Biochemist: The target is prostaglandin D2 synthase a from Protacanthopterygii.

Target sequence: MRITFVTMATAMVCLMGVHGDVQPQRDFDLQRFAGKWYRVGLAYDSPGFTALYRDKLRVSMGILNPQTNGNVNLTMWTQRSSGCRSKLYTYEKTAIPGAFTYFSTRHNKVKDITVVETNYNEYALVLKHKKMDREYTQVALYGRSQKVKPEVIQKFRDFATSHGFPKDAILTPPPAENCPPSGR

Starting minibinder sequence: DRLRRELDEIAAELVEEAGNPRAKRDAKREQERIYRKYRDDPDRAKRLLKRKFYAHELDDDVEGIEIPDYLE

Folding the sequences together gives this model.
Amino acid sequence: MRITFVTMATAMVCLMGVHGDVQPQRDFDLQRFAGKWYRVGLAYDSPGFTALYRDKLRVSMGILNPQTNGNVNLTMWTQRSSGCRSKLYTYEKTAIPGAFTYFSTRHNKVKDITVVETNYNEYALVLKHKKMDREYTQVALYGRSQKVKPEVIQKFRDFATSHGFPKDAILTPPPAENCPPSGR
Amino acid sequence: DRLRRELDEIAAELVEEAGNPRAKRDAKREQERIYRKYRDDPDRAKRLLKRKFYAHELDDDVEGIEIPDYLE
């Protein structure tokens, strides 16, 4: 009878979801994910982060450039007193489409990055876990424009809440004024 | 002296929040440098220690993040 197979399916779910991990976007397509993204939402549980950034964080722009080997170069822009500058991050692919690893050899840091949900042309919800020593969780909302629909913001807030973030730790910053600059 | 004790307390709190042994070593090195240069300006010394620590700990944690300037 089909009822006897329900036990096997339950065991499979338990093996995959024991730690509450989320899965990447189904059938993740890196080429569709490429290009410009604005980080319009952020929550990070490193101690002191929210207090430092609640009033200072701004929307940041990044450009995702897929590599032929499946790795991803992410260029992100940061406003500095000396002007707008960029920094390159290389995310290494894993065996799971939509899941990546970031290494910082300078700082001896490792992060797992999961594109949890995206419709490619509007938004992406990304989960990052810092590893080694202490583990911290980061939830980010990306948009193809600097503003996204209210229902997308609410989806981001609900996802961050499910990861233990209180309301005041879930940041949706205002747009950046000069980074990257449109002109001088 | 009082400034040295205050810097020790700040560094200890920041290192505990980071949970990283490398941060402890880096904080002690920066603390001594800051003490020697700014012992006559305790408020600036404390602000600079915090800024140096956070710049080191947040680098690469959050992509494209500004580091606060506590010297303003």

Structural biologist: Every structure and effect on binding here comes from computational prediction, not laboratory measurement.

Biochemist: True or false: the binder mutation R22→E changes predicted binding very little.

Structural biologist: False; it improves. The starting design has no reliable pose on the target, whereas this mutant finds one. E22 makes no lasting contact itself, so the contacts don't explain the gain. The mutant becomes the incumbent, the best design so far, on which further mutations are made and judged.

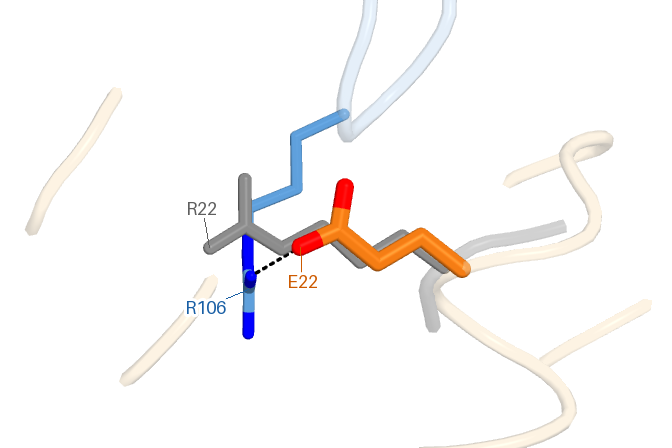
R22→E near target R106, with the old binder overlaid on the new pose; the old side chain is gray, the new one orange and target residues blue. Here and below, any dashes link polar atoms that lie close in one sampled model; a bond that most other predictions lack is treated as absent in the text.

Biochemist: Does I65→Q make it a weaker binder?

Structural biologist: Yes, far weaker in the prediction. The binder's loop residue I65 rests against target F49 and Y53, and with glutamine no convincing pose remains. A polar amide probably suits that aromatic patch poorly. I65 stays.

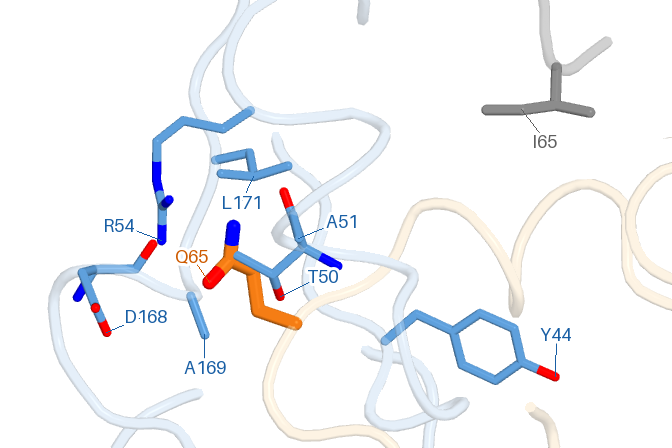
I65→Q overlaid on the earlier pose, with target residues including Y44, T50 and R54.

Biochemist: Does V62→A reduce affinity?

Structural biologist: Yes, predicted affinity falls sharply. V62, in the same loop, lies against target Y44, and the alanine mutant cannot be placed reliably. Losing two methyl groups likely leaves too little nonpolar surface against the ring, so valine stays.

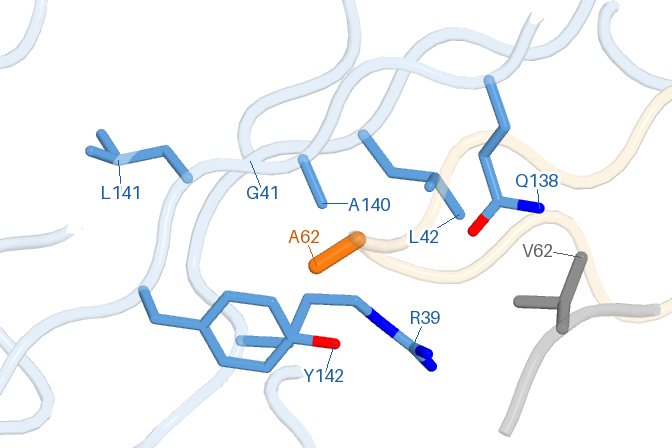
V62→A overlaid on the earlier pose, with target residues including R39, L42 and Q138.

Biochemist: Does the E72→R mutant bind less or more avidly than the incumbent?

Structural biologist: Much less avidly, as modelled. The binder's terminal E72 touches target R80 and hydrogen-bonds to S81. Arginine leaves the pose uncertain, perhaps because it brings positive charge toward R80. The incumbent stands.

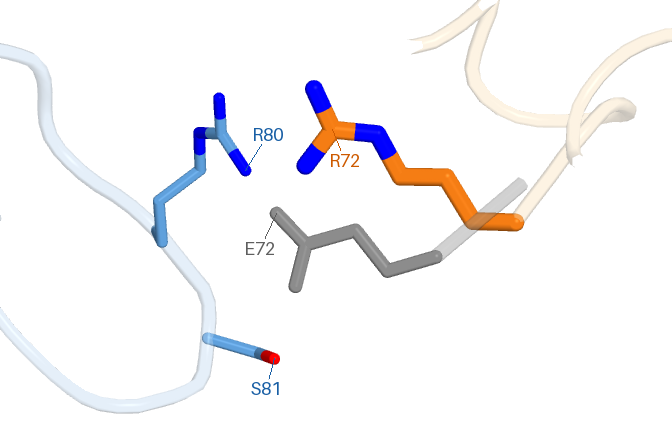
E72→R overlaid on the earlier pose, with target R80 and S81.

Biochemist: Say we introduce H56→T + L58→W + V62→G + G64→T. Gain, loss or no real change?

Structural biologist: A large predicted loss, with no dependable pose. In the incumbent's third helix, H56 hydrogen-bonds to target R106 and H107, while L58 nestles among target Y44, F49 and Y53. Binder V62 also meets Y44, and G64's backbone bonds to target S60, T78 and Y89. Crowding and lost packing are both plausible, but no single mutation can be blamed. None is kept.

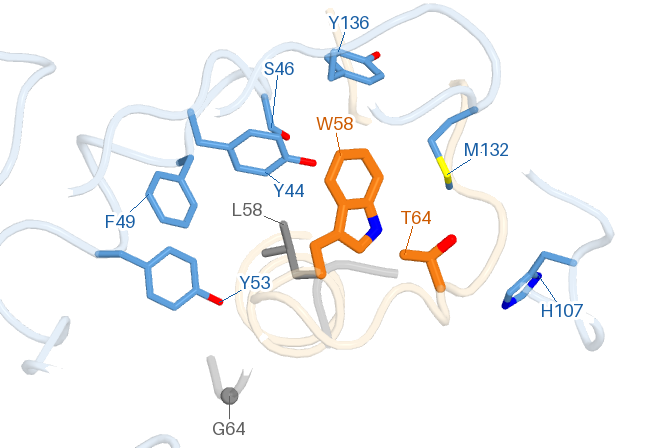
L58→W + G64→T, with target residues including Y44, F49 and Y53.

Biochemist: True or false: E17→Q + E22→K + E66→A + Y70→M makes little difference.

Structural biologist: False; predicted binding deteriorates badly, and no clear pose survives. Binder E66 hydrogen-bonds with target Y53 and R58, while binder E17 and Y70 only graze target K109 and L52, and E22 has no regular partner. Removing three acids may hurt at a site rich in lysine and arginine. The set is dropped.

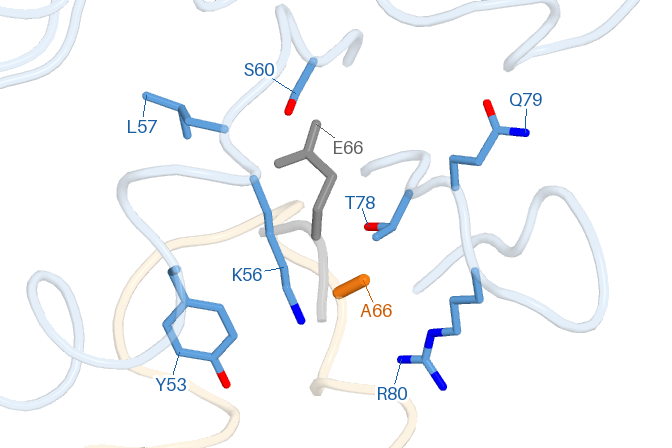
E66→A, with target residues including Y53, T78 and R80.

Biochemist: Does H56→F weaken binding?

Structural biologist: Yes, greatly, according to the prediction, and the pose becomes unreliable. Phenylalanine keeps a ring but lacks histidine's nitrogens, so losing the hydrogen bond to target R106 may matter. The incumbent is unchanged.

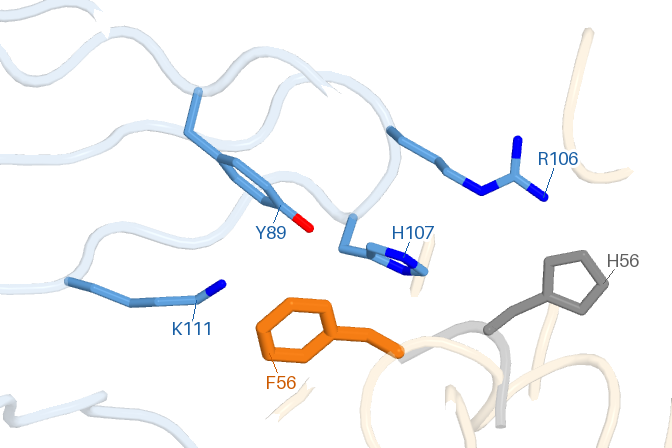
H56→F overlaid on the earlier pose, with target Y89, R106, H107 and K111.

Biochemist: Does E22→R + E30→I + H56→K + D59→S reduce affinity?

Structural biologist: No, it raises predicted affinity greatly, and all four mutations enter the incumbent. In the binder's second helix, the restored R22 leans on target R106, while position 30 has no lasting contact before or after. K56 gives up histidine's hydrogen bonds and, like R22, puts positive charge near R106. S59 loses aspartate's salt bridges to target R80 and K87.

Those local changes hardly explain the gain. Elsewhere, binder E17, G19 and N20 pick up contacts with target P47, K109 and H107, respectively. That grip may compensate, but no mutation can be credited alone.

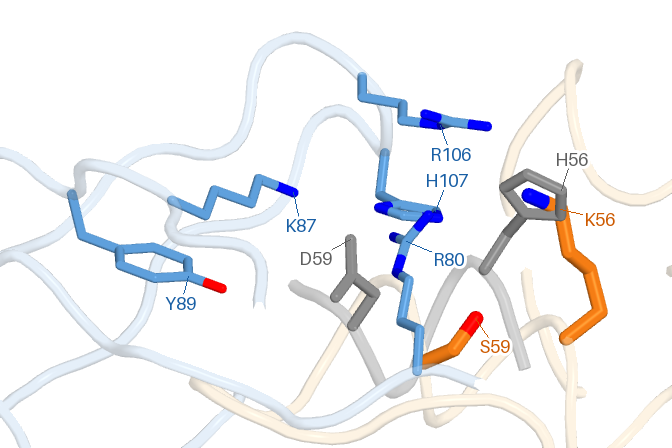
H56→K + D59→S, with target R80, K87, Y89, R106 and H107.

Biochemist: Does K56→F + L58→F + E63→D + E66→A bind less or more avidly than this incumbent?

Structural biologist: Far less avidly in the model, without a trustworthy pose. The binder's loop glutamates are well connected: E63 forms a salt bridge with target K128 and a hydrogen bond with Y91, and E66 does likewise with target R80 and T78. Shortening one acid and removing the other could be costly, as could either phenylalanine. All are discarded.

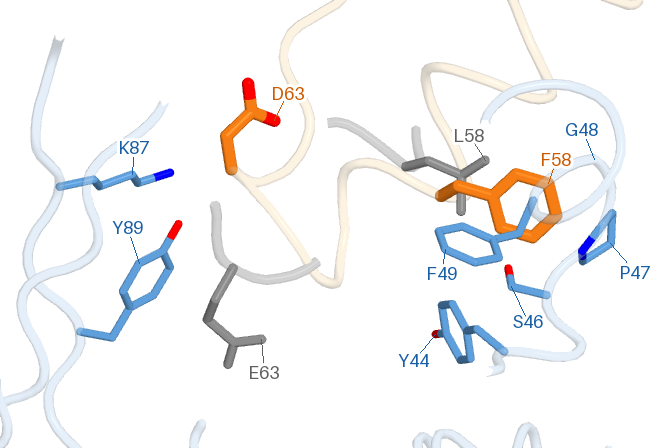
L58→F + E63→D overlaid on the earlier pose, with target residues including Y44, F49 and Y89.

Biochemist: Suppose we make K56→A + E57→Q + E63→D + E66→P. Gain, loss or no real change?

Structural biologist: A large computed loss, again without a settled pose. Binder K56 sits near target R106, and E57 only brushes target H107. The same loop glutamates are suspects, especially as proline cannot donate a backbone hydrogen bond, but neither is isolated. The incumbent holds.

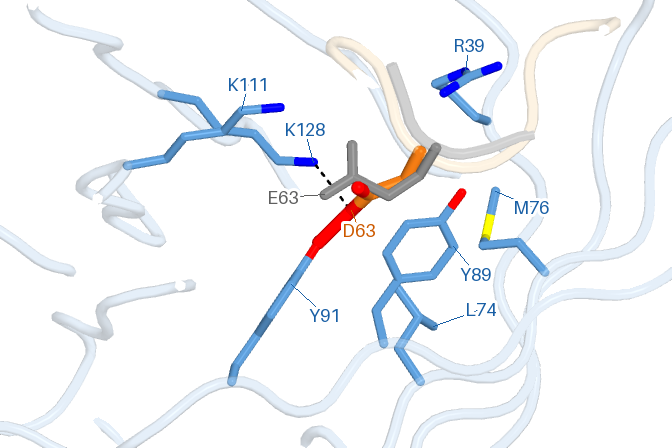
E63→D, with target residues including R39, Y91 and K128.

Biochemist: True or false: A18→I + N20→D + I65→E + E66→H changes binding very little.

Structural biologist: False; modelled binding deteriorates greatly. The pose shifts, and binder E65 gains a salt bridge to target R39, but H66 keeps only packing against target R80. Binder D20 loses the contact with target H107, and I18 just skims target Y136. The new salt bridge apparently cannot offset the rest, and nothing carries forward.

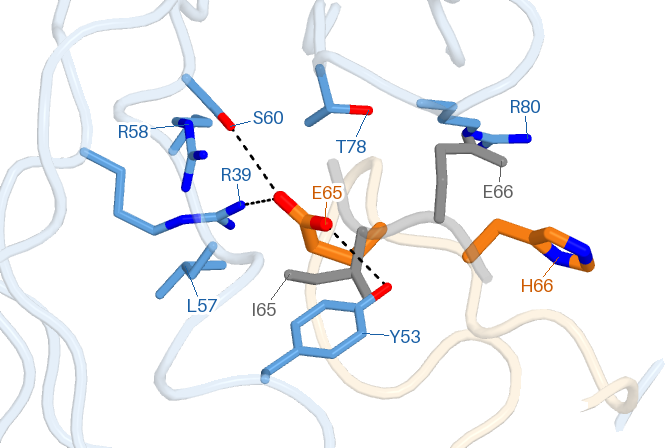
I65→E + E66→H, with target residues including R39, Y53 and R80.

Biochemist: Does D60→Y make the binder weaker?

Structural biologist: Yes, it is predicted to be weaker. D60, in the binder's third helix, lies against target R106 and H107 and forms a salt bridge with R106. Tyrosine keeps the packing but offers R106 a neutral hydrogen bond. The charge seems to matter, and aspartate stays.

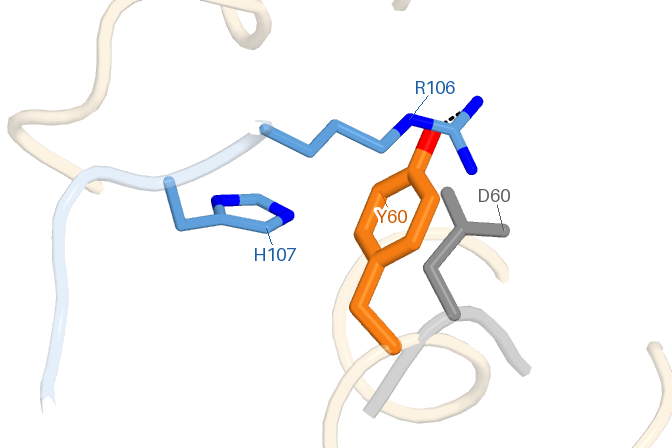
D60→Y, with target R106 and H107.

Biochemist: Does P68→D lower affinity?

Structural biologist: Yes, predicted affinity drops. The binder's loop proline sits against target Y53 and K56. Aspartate holds neither, and the pose shifts. Proline probably supplies both nonpolar surface and stiffness, and it is retained.

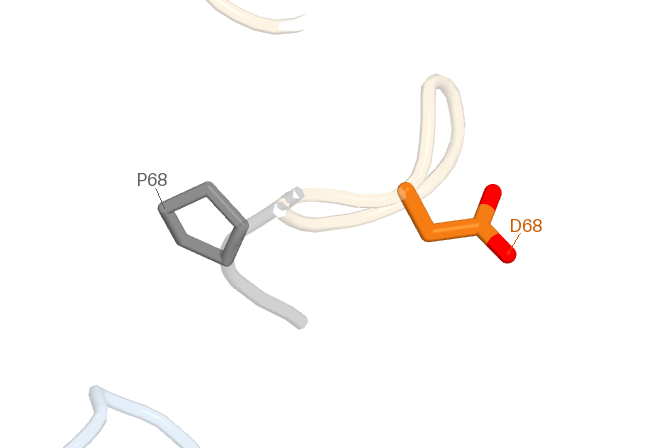
P68→D, with the old binder overlaid on the new pose and no target residue close enough to draw.

Biochemist: Does the Y70→D mutant bind less or more avidly?

Structural biologist: More avidly, by prediction, making it the incumbent. The binder's loop tyrosine rests on target K56, whereas aspartate scarcely reaches it. Negative charge near that lysine may help, but no salt bridge appears, so the contacts leave the gain unexplained.

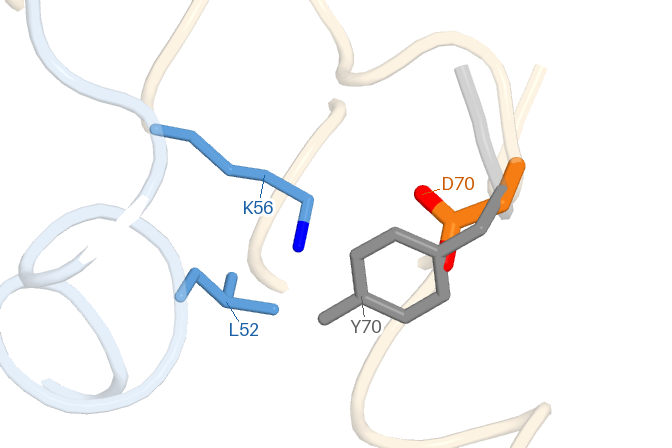
Y70→D, with target L52 and K56.

Biochemist: Say we put in L71→I. Gain, loss or no real change?

Structural biologist: A predicted loss. Near the binder's end, leucine only grazes target L52. Isoleucine makes fuller contact, and binder D70 gains a salt bridge to target K56, although binder P21 loses touch with target N108. The contacts don't clearly account for the decline. L71 stays.

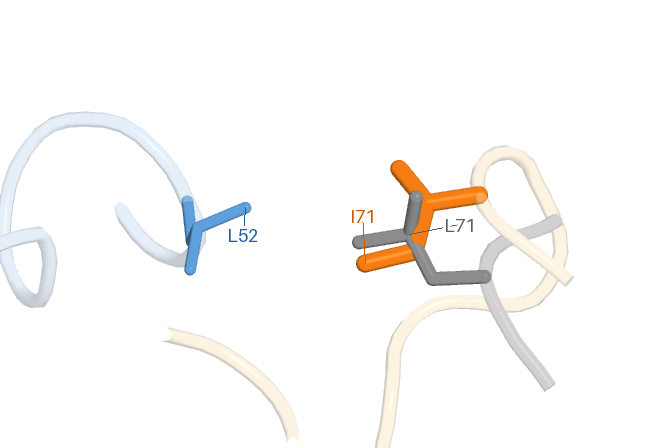
L71→I, with target L52.

Biochemist: True or false: R22→K changes binding very little.

Structural biologist: True, as predicted binding is about the same. Both side chains lie against target R106, and lysine also reaches H107. One long, positive side chain seems able to replace the other. The incumbent keeps arginine.

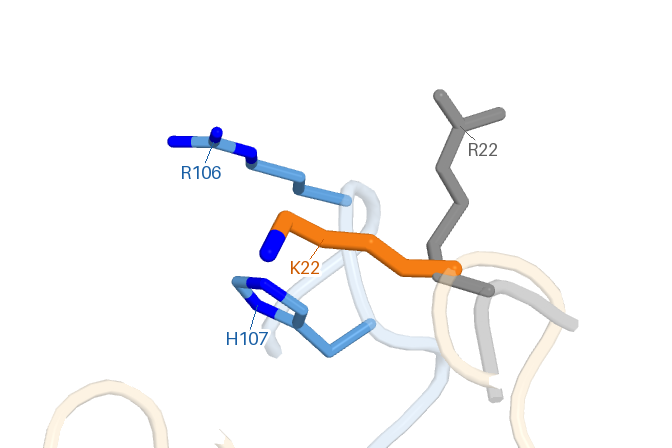
R22→K, with target R106 and H107.

Biochemist: Which design is best overall?

Structural biologist: The one differing from the start by E30→I + H56→K + D59→S + Y70→D. It has a confidently modelled interface and is predicted to bind far better than the start.

Its sequence is: DRLRRELDEIAAELVEEAGNPRAKRDAKRIQERIYRKYRDDPDRAKRLLKRKFYAKELSDDVEGIEIPDDLE

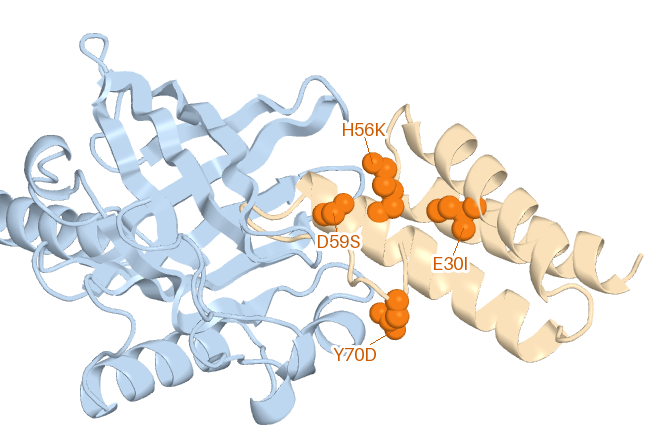
The final complex, with the target pale blue, the binder pale orange and side chains that differ from the start as orange spheres.

Biochemist: What does this target want from a binder?

Structural biologist: The predictions favor an interface carried mainly by the binder's third helix and the following loop. Nonpolar L58, V62, I65 and P68 cover the target's aromatic patch of Y44, F49 and Y53, while binder G64 offers its backbone to target Y89. Binder acids meet the target's positive charges: D60 pairs with R106, D61 with K111 and K130, E63 with K111 and K128, and E66 with R80. Aspartate also outperforms tyrosine at binder position 70. Support for L58, D61, E63, G64 and E66 is less direct, since none is mutated alone.

The predictions argue against shrinking V62, making I65 or P68 polar, neutralizing D60, reversing the charge of E72 or putting phenylalanine at binder position 56. They favor preserving the nonpolar contacts and their neighboring acids together, since an extra salt bridge alone does not ensure better modelled binding.